Researcher: The target is the Cys-tRNA(Pro)/Cys-tRNA(Cys) deacylase from a Dehalococcoidia bacterium.

Target sequence: MASGTRRKLQSQRKLESMGVAYELVTFDPSIRAAELVAAAAGEDPAAVFKTLVVVDVRPGIRPILAVVPSNRELDLKLLAKHMSTRKLTMASHAEAERLTGLKVGGISALVLAGRGWPVFLDASAQGHDSILVSGGERGVDLRLAPADFIRVTGSVLVGLTA

Starting minibinder: SVEIMRELARIYIKNYQNEIRNYSPRSQRLARRVIRLMRRYIRARSRRARRRVLRQMIRVLRQLERSFRRDGQPKALRQARAQRKVAQRYLAQ

Structure prediction before any mutation:
């Protein structure tokens, strides 16, 4: 890539086409711990959200995207109640990458919004004026209002963490 | 964990050092105090010492947040507030 020119990510183009305000946040892509990523970006770790791929134990059913604070763990039982699905499991890293076409650490509900997969956003997002989510590649996050994230992704706001 | 908070402290120091010349003189003095406290946290050998540093850090960060707000520096304010919330969470453990 030519110096000083960055190609816009699919997520950025989607947000811009919908008139959504956002801030691009970049960081060293080799940093994997979510708390350290948040610190490098100058952000509260509680406002940095990760996107987890959840699958039904039965084959052939569409994946679910669960978007939770990077410093919390998804409670699969809480998620299952909202889907009327009883036996969910976390996708392995390889499975998540296969299903999404994105690298773990760069899985983005904004990129995946057109897939028709159910998206759930943890209710704690309401406590923040803005949240940080993956832009679709490691080292790139986007900061936007939770309401705008919901509008773009069609996500359902629910309690997903204990 | 203590090791994660030590690494956070190193990152916060770098973030302040990268921006400090853009701060007001009052904010510079406060940021230097925060940097010194973070270095003390990294060197601290006991839980009691680390907790004492965290309490001092929270007090200075509140002052720095007020100074950034007065100066109209919202990005720096957001950063200092985020650091204070982290320090408070570690102190509550």
């Amino acid at each position: 890539m030519a110096s000083g020119t960055r190609r816009k990510l699919q997520s950025q183009r989607k947000l811009e086409s919908m008139g959504v305000a956002y801030e691009l946040v970049t960081f060293d892509p080799s940093i994997r711990a979510a708390e350290l990523v948040a610190a490098a970006a100058g952000e509260d770790p509680a406002a940095v959200f990760k996107t987890l791929v959840v699958v039904d134990v039965r084959p052939g059913i569409r994946p679910i995207l669960a978007v939770v604070p990077s410093n919390r763990e998804l409670d699969l039982k809480l998620l299952a109640k909202h889907m009327s699905t009883r036996k969910l499991t976390m996708a392995s890293h390889a499975e998540a990458e296969r299903l999404t076409g994105l690298k773990v650490g760069g899985i983005s509900a904004l990129v995946l919004a057109g897939r028709g997969w159910p998206v759930f956003l943890d209710a704690s997002a309401q406590g923040h004026d803005s949240i940080l989510v993956s832009g679709g590649e490691r080292g790139v996050d986007l900061r936007l209002a939770p309401a705008d994230f919901i509008r773009v992704t069609g996500s359902v706001l629910v309690g997903l963490t204990a | 964990s203590v090791e994660i908070m030590r690494e956070l402290a190193r990152i916060y120091i770098k973030n302040y050092q990268n921006e400090i010349r853009n701060y007001s003189p009052r904010s510079q003095r406060l940021a230097r105090r925060v940097i010194r406290l973070m270095r003390r946290y990294i060197r601290a050998r006991s839980r009691r010492a680390r907790r004492r540093v965290l309490r001092q850090m929270i007090r200075v960060l509140r002052q720095l947040e007020r100074s950034f707000r007065r100066d109209g520096q919202p990005k720096a304010l957001r950063q200092a507030r985020a650091q204070r919330k982290v320090a408070q969470r570690y102190l509550a453990q």

Modeller: All structures and binding effects here are computed predictions, so experiments might show something different.

Researcher: True or false: the binder mutation I11->M weakens binding.

Modeller: True, it is predicted to bind more weakly. I11, on the binder's first helix, rests against target L36 and A39, while the methionine variant has no reliable placement. This hydrophobic patch may need isoleucine's compact, branched shape.

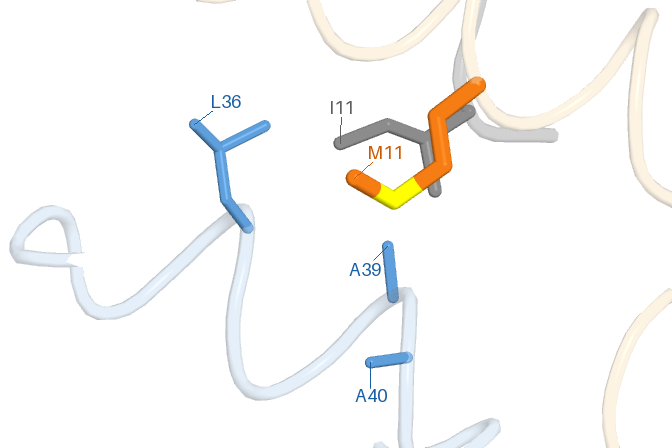
I11->M beside target L36, A39 and A40, with the old side chain gray, the new one orange and target residues blue. Each close-up shows one of several predicted models, with close polar atoms joined by dashes; some don't hold up in repeat predictions, and the text doesn't count them.

Researcher: Should I prioritize I11->E?

Modeller: No, predicted binding falls. The model cannot settle on a bound arrangement, plausibly because a charged carboxylate is a poor partner for the target's nonpolar L36 and A39.

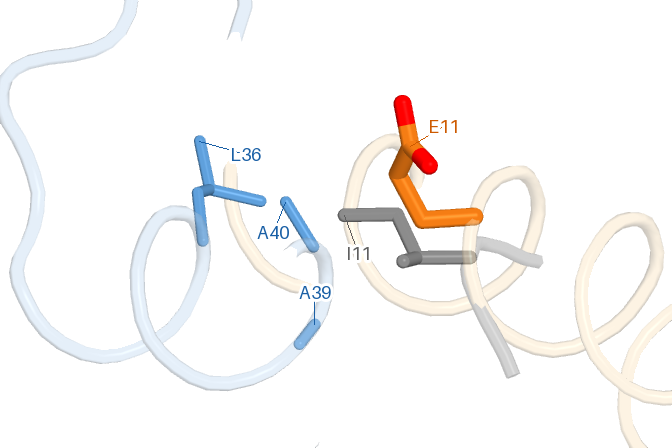
I11->E with target L36, A39 and A40.

Researcher: What is the expected outcome of E7->R with Y12->K?

Modeller: Probably diminished binding. On the first helix, E7 lies against target L36 and Y12 against target A39. With both replaced, the docking becomes uncertain. The charge reversal or the lost aromatic ring could be responsible.

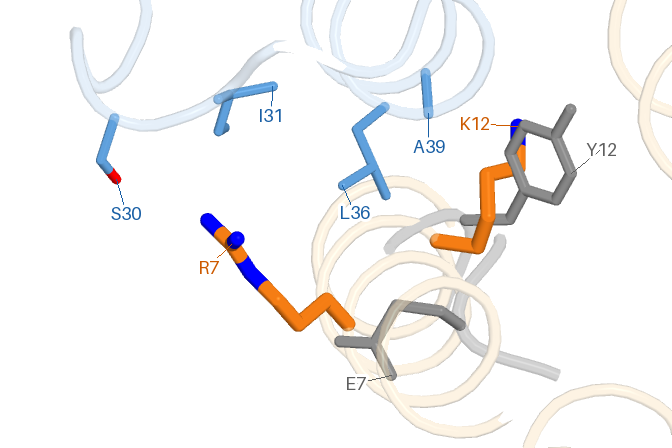
E7->R and Y12->K with target S30, I31, L36 and A39.

Researcher: Assume Y12->S and V86->S are introduced. Is binding predicted to drop?

Modeller: Yes, it is. Y12 covers target A39, and V86, on the binder's fourth helix, meets target P45. No dependable complex emerges with the serines, which may be too small and polar for those surfaces, though I can't separate their effects.

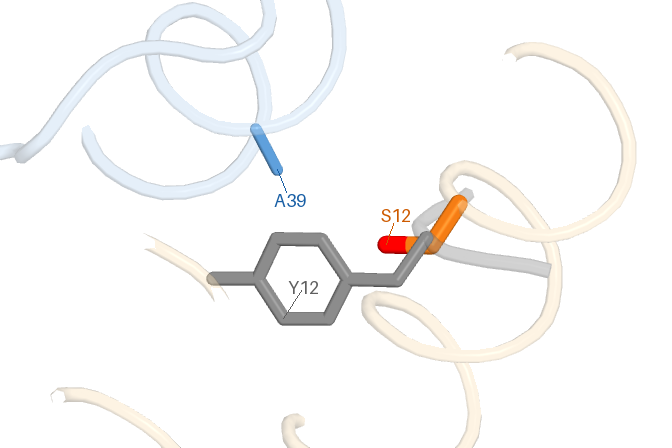
Y12->S with target A39.

Researcher: Relative to the working design, would K85->H raise or lower binding?

Modeller: Neither, most likely. K85, on the fourth helix, only grazes target D44. Histidine forms a hydrogen bond to it without a clear predicted benefit, so lysine stays.

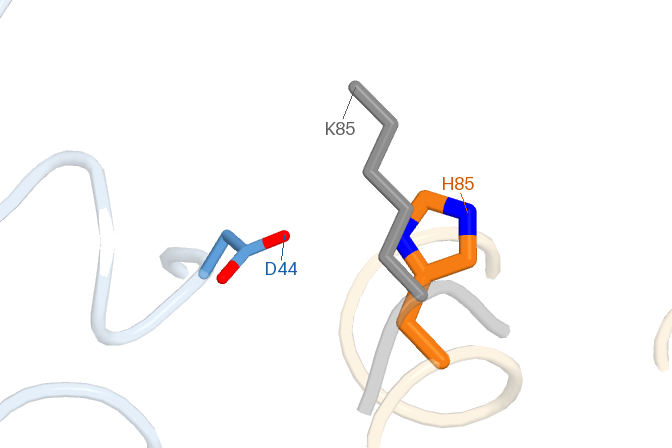
K85->H with target D44.

Researcher: True or false: K85->R makes a weaker binder.

Modeller: False; predicted binding hardly shifts, and the mutation isn't kept. Arginine turns the glancing contact into a salt bridge with target D44. Perhaps that adds little because binder R89 already pairs with the same aspartate.

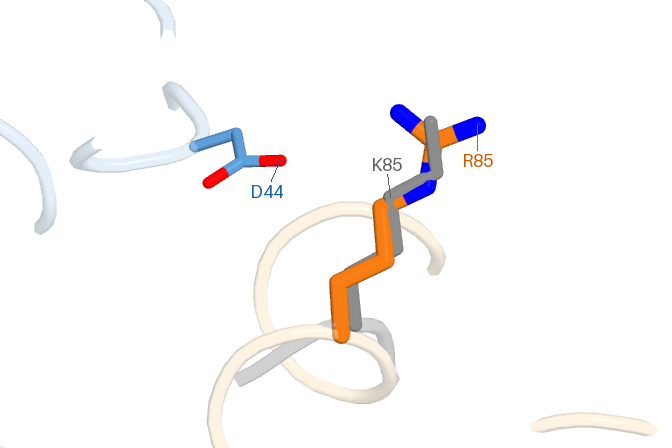
K85->R with target D44.

Researcher: Is E7->H worth prioritizing?

Modeller: No, binding is expected to fall. The glutamate's contact with target L36 gives way to an uncertain complex. Both variants that replace E7 fare poorly, so its shape or negative charge may matter, but that contact doesn't tell us which.

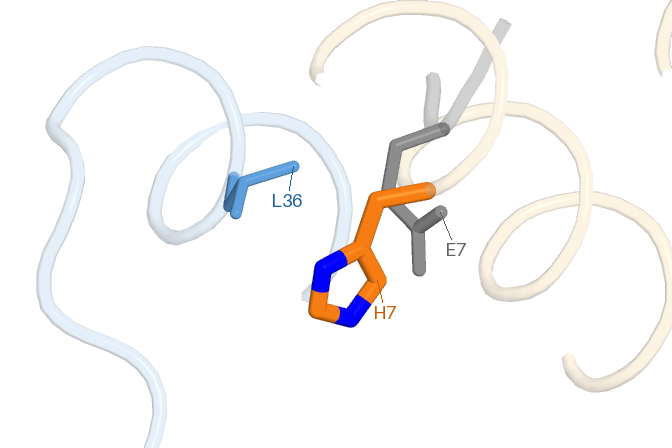
E7->H with target L36.

Researcher: What should I expect from Q79->N with R89->Q?

Modeller: Probably weaker binding. On the fourth helix, Q79 sits against target G42 and R89 forms the salt bridge with target D44. The variant has no trustworthy docking. Asparagine shortens the reach and glutamine removes the charge, and either could hurt.

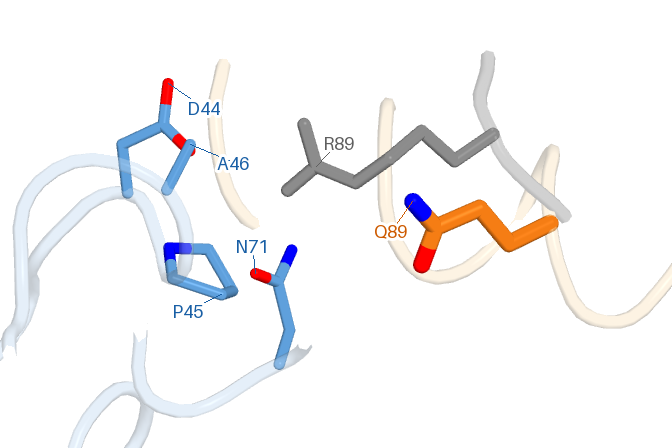
R89->Q with target D44, P45, A46 and N71.

Researcher: Suppose we introduce K85->E. Is binding predicted to drop?

Modeller: Yes, a drop is predicted. The model no longer places the binder with confidence, possibly because glutamate repels target D44, which lysine brushes. That would fit a position that tolerates lysine, histidine and arginine.

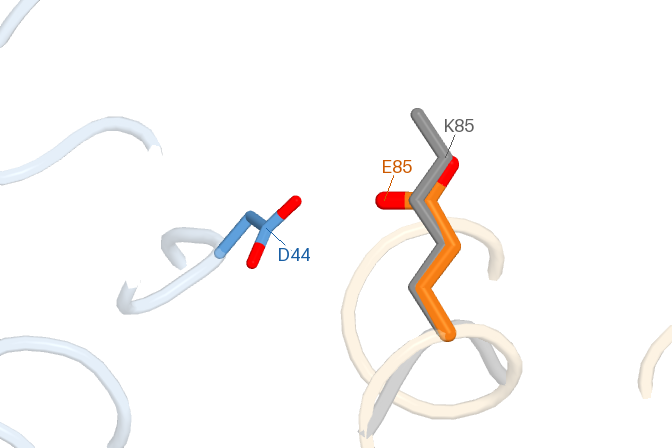
K85->E, laid onto the working design's pose, with target D44.

Researcher: Would K14->N raise or lower binding against the working design?

Modeller: Neither; it would likely stay level. Neither residue keeps steady contact with the target from this spot on the first helix, which may explain the indifference. K14 remains.

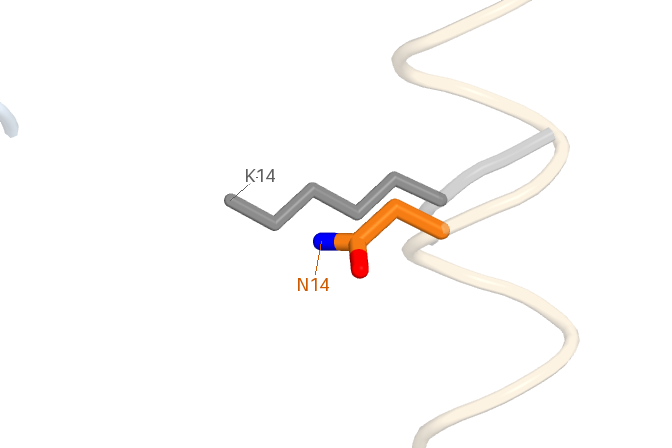
K14->N, with no target residue near enough to draw.

Researcher: True or false: I11->F weakens binding.

Modeller: True, according to the prediction. Isoleucine's fit against target L36 and A39 is replaced by no convincing arrangement. Since methionine, glutamate and phenylalanine all fall short, I infer that shape matters here as well as hydrophobicity.

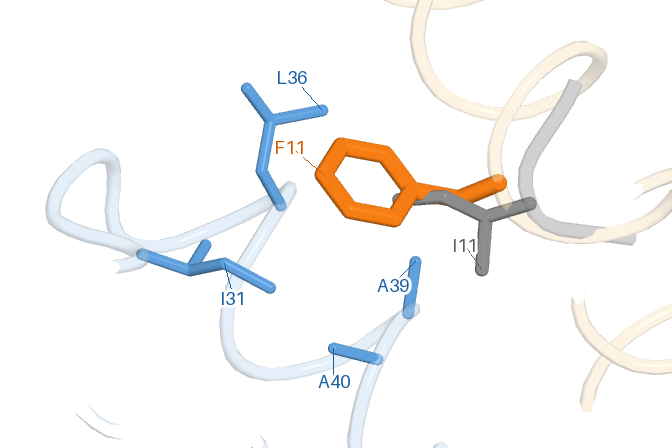
I11->F with target I31, L36, A39 and A40.

Researcher: Should I prioritize Y12->G with Y90->W?

Modeller: No, modelled binding declines. Y12 leans on target A39, while Y90, on the fourth helix, just skims target E35. The variant's placement is unresolved. Glycine removes a side chain and can loosen a helix, while tryptophan adds bulk. Every Y12 replacement comes with another mutation, so its own role is unproven.

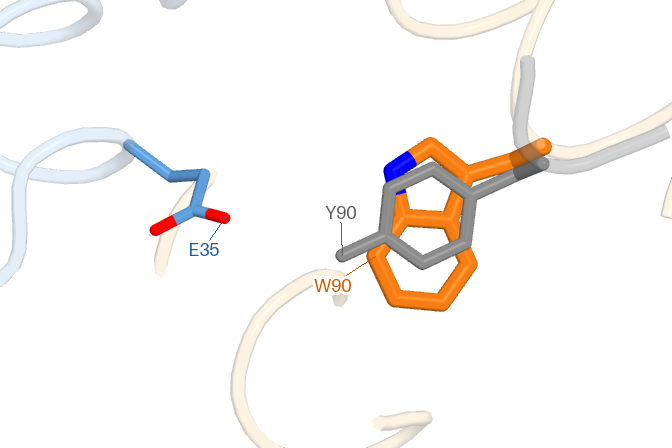
Y90->W with target E35.

Researcher: What is the expected outcome of L8->F with A82->Y?

Modeller: Probably reduced binding. L8, on the first helix, contacts target E35 and L36, and A82, on the fourth, nestles against target E43 and D44. The model finds no reliable fit with the two rings. Either might crowd the interface.

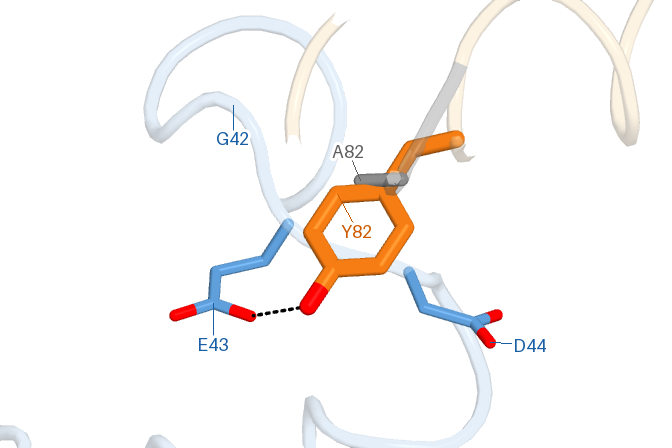
A82->Y with target G42, E43 and D44.

Researcher: Assume L8->M alone. Is binding predicted to drop?

Modeller: No, it is predicted to rise substantially, and this becomes the working design. Where leucine meets target E35 and L36, methionine meets L36 and A39. Its flexible, unbranched chain may settle better along that target helix. The same residue is unfavorable at binder position 11, so the benefit seems specific to this site.

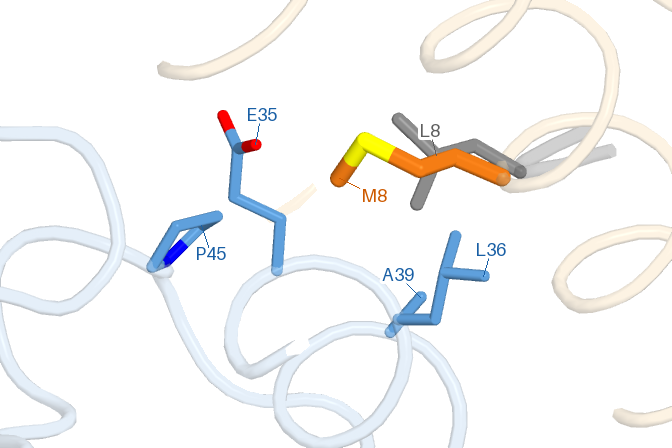
L8->M with target E35, L36, A39 and P45.

Researcher: Relative to that design, would I4->M with R78->L raise or lower binding?

Modeller: Raise it, most likely, and both mutations carry forward. On the first helix, I4 touches target E35, and methionine extends the contact to L36. On the fourth, R78 presses against the target's similarly charged R143, whereas leucine only brushes target G42. Added packing, relieved repulsion or both could explain the predicted gain.

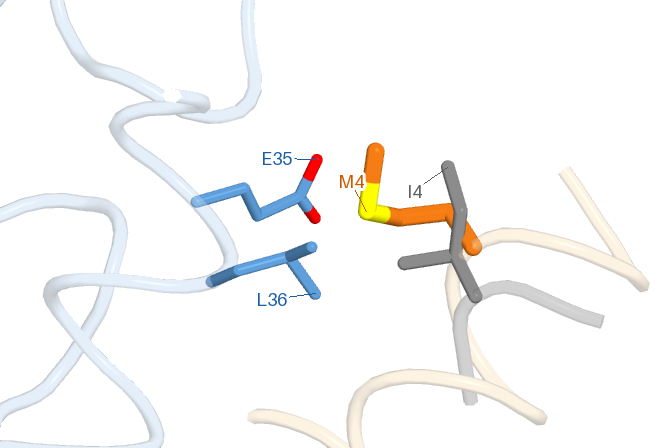
I4->M with target E35 and L36.

Researcher: True or false: Y16->H with L78->R weakens binding.

Modeller: True, it is predicted to become much weaker, so neither is kept. Position 16, on the first helix, has no steady target contact with either residue. The restored R78 forms a salt bridge with target E23 but again sits against target R143. Elsewhere, binder N15 gains a hydrogen bond to the backbone of target A40, and binder Y12 loses contact with target A39. Renewed repulsion is plausible, but an indirect effect of H16 can't be excluded.

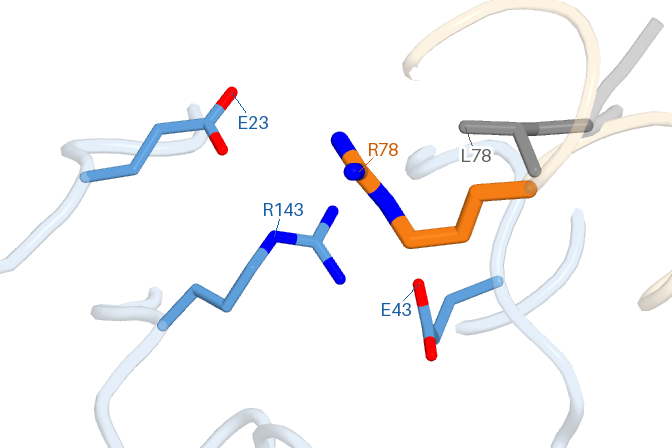
L78->R with target E23, E43 and R143.

Researcher: Which design comes out best overall?

Modeller: The one carrying I4->M, L8->M and R78->L. It is predicted to bind far better than the start, with a confidently modelled interface.

Final sequence: SVEMMREMARIYIKNYQNEIRNYSPRSQRLARRVIRLMRRYIRARSRRARRRVLRQMIRVLRQLERSFRRDGQPKALLQARAQRKVAQRYLAQ

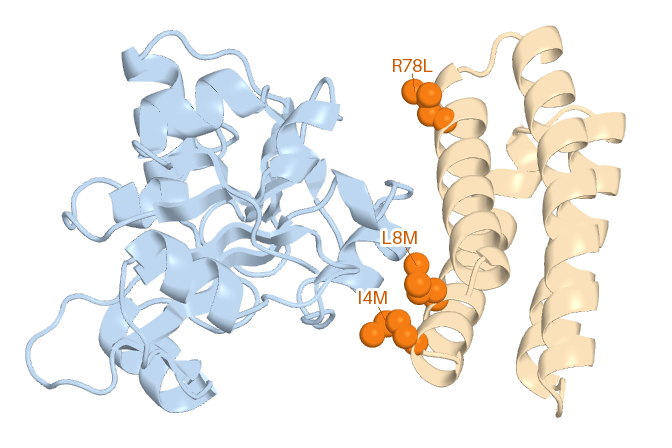
The final complex, with the target pale blue, the binder pale orange and side chains that differ from the start as orange spheres.

Researcher: What does this target want from a binder?

Modeller: The predictions favor closely fitted, largely nonpolar packing against the target helix bearing E35, L36, A39 and A40. On the binder's first helix, that means flexible methionine at position 8, which lies against E35 and A39 in the final model, and branched isoleucine at 11. They also favor keeping E7 against L36. M4 and Y12 add packing, though neither is tested alone, and N15 hydrogen bonds to the backbone of A39.

Along the target's G42 to P45 stretch, the favored design uses polar Q79, small A82, nonpolar V86 and positive R89 paired with target D44. Support for these comes from contacts and paired mutations, as it does for an uncharged residue at binder position 78, near target R143.

The predictions argue against an acid at binder position 85 and against methionine, glutamate or phenylalanine at 11. More tentatively, they discourage stripping down Y12 and V86 together, putting rings at both 8 and 82, or placing arginine at 78. An extra hydrogen bond or salt bridge from position 85 brings no clear predicted gain.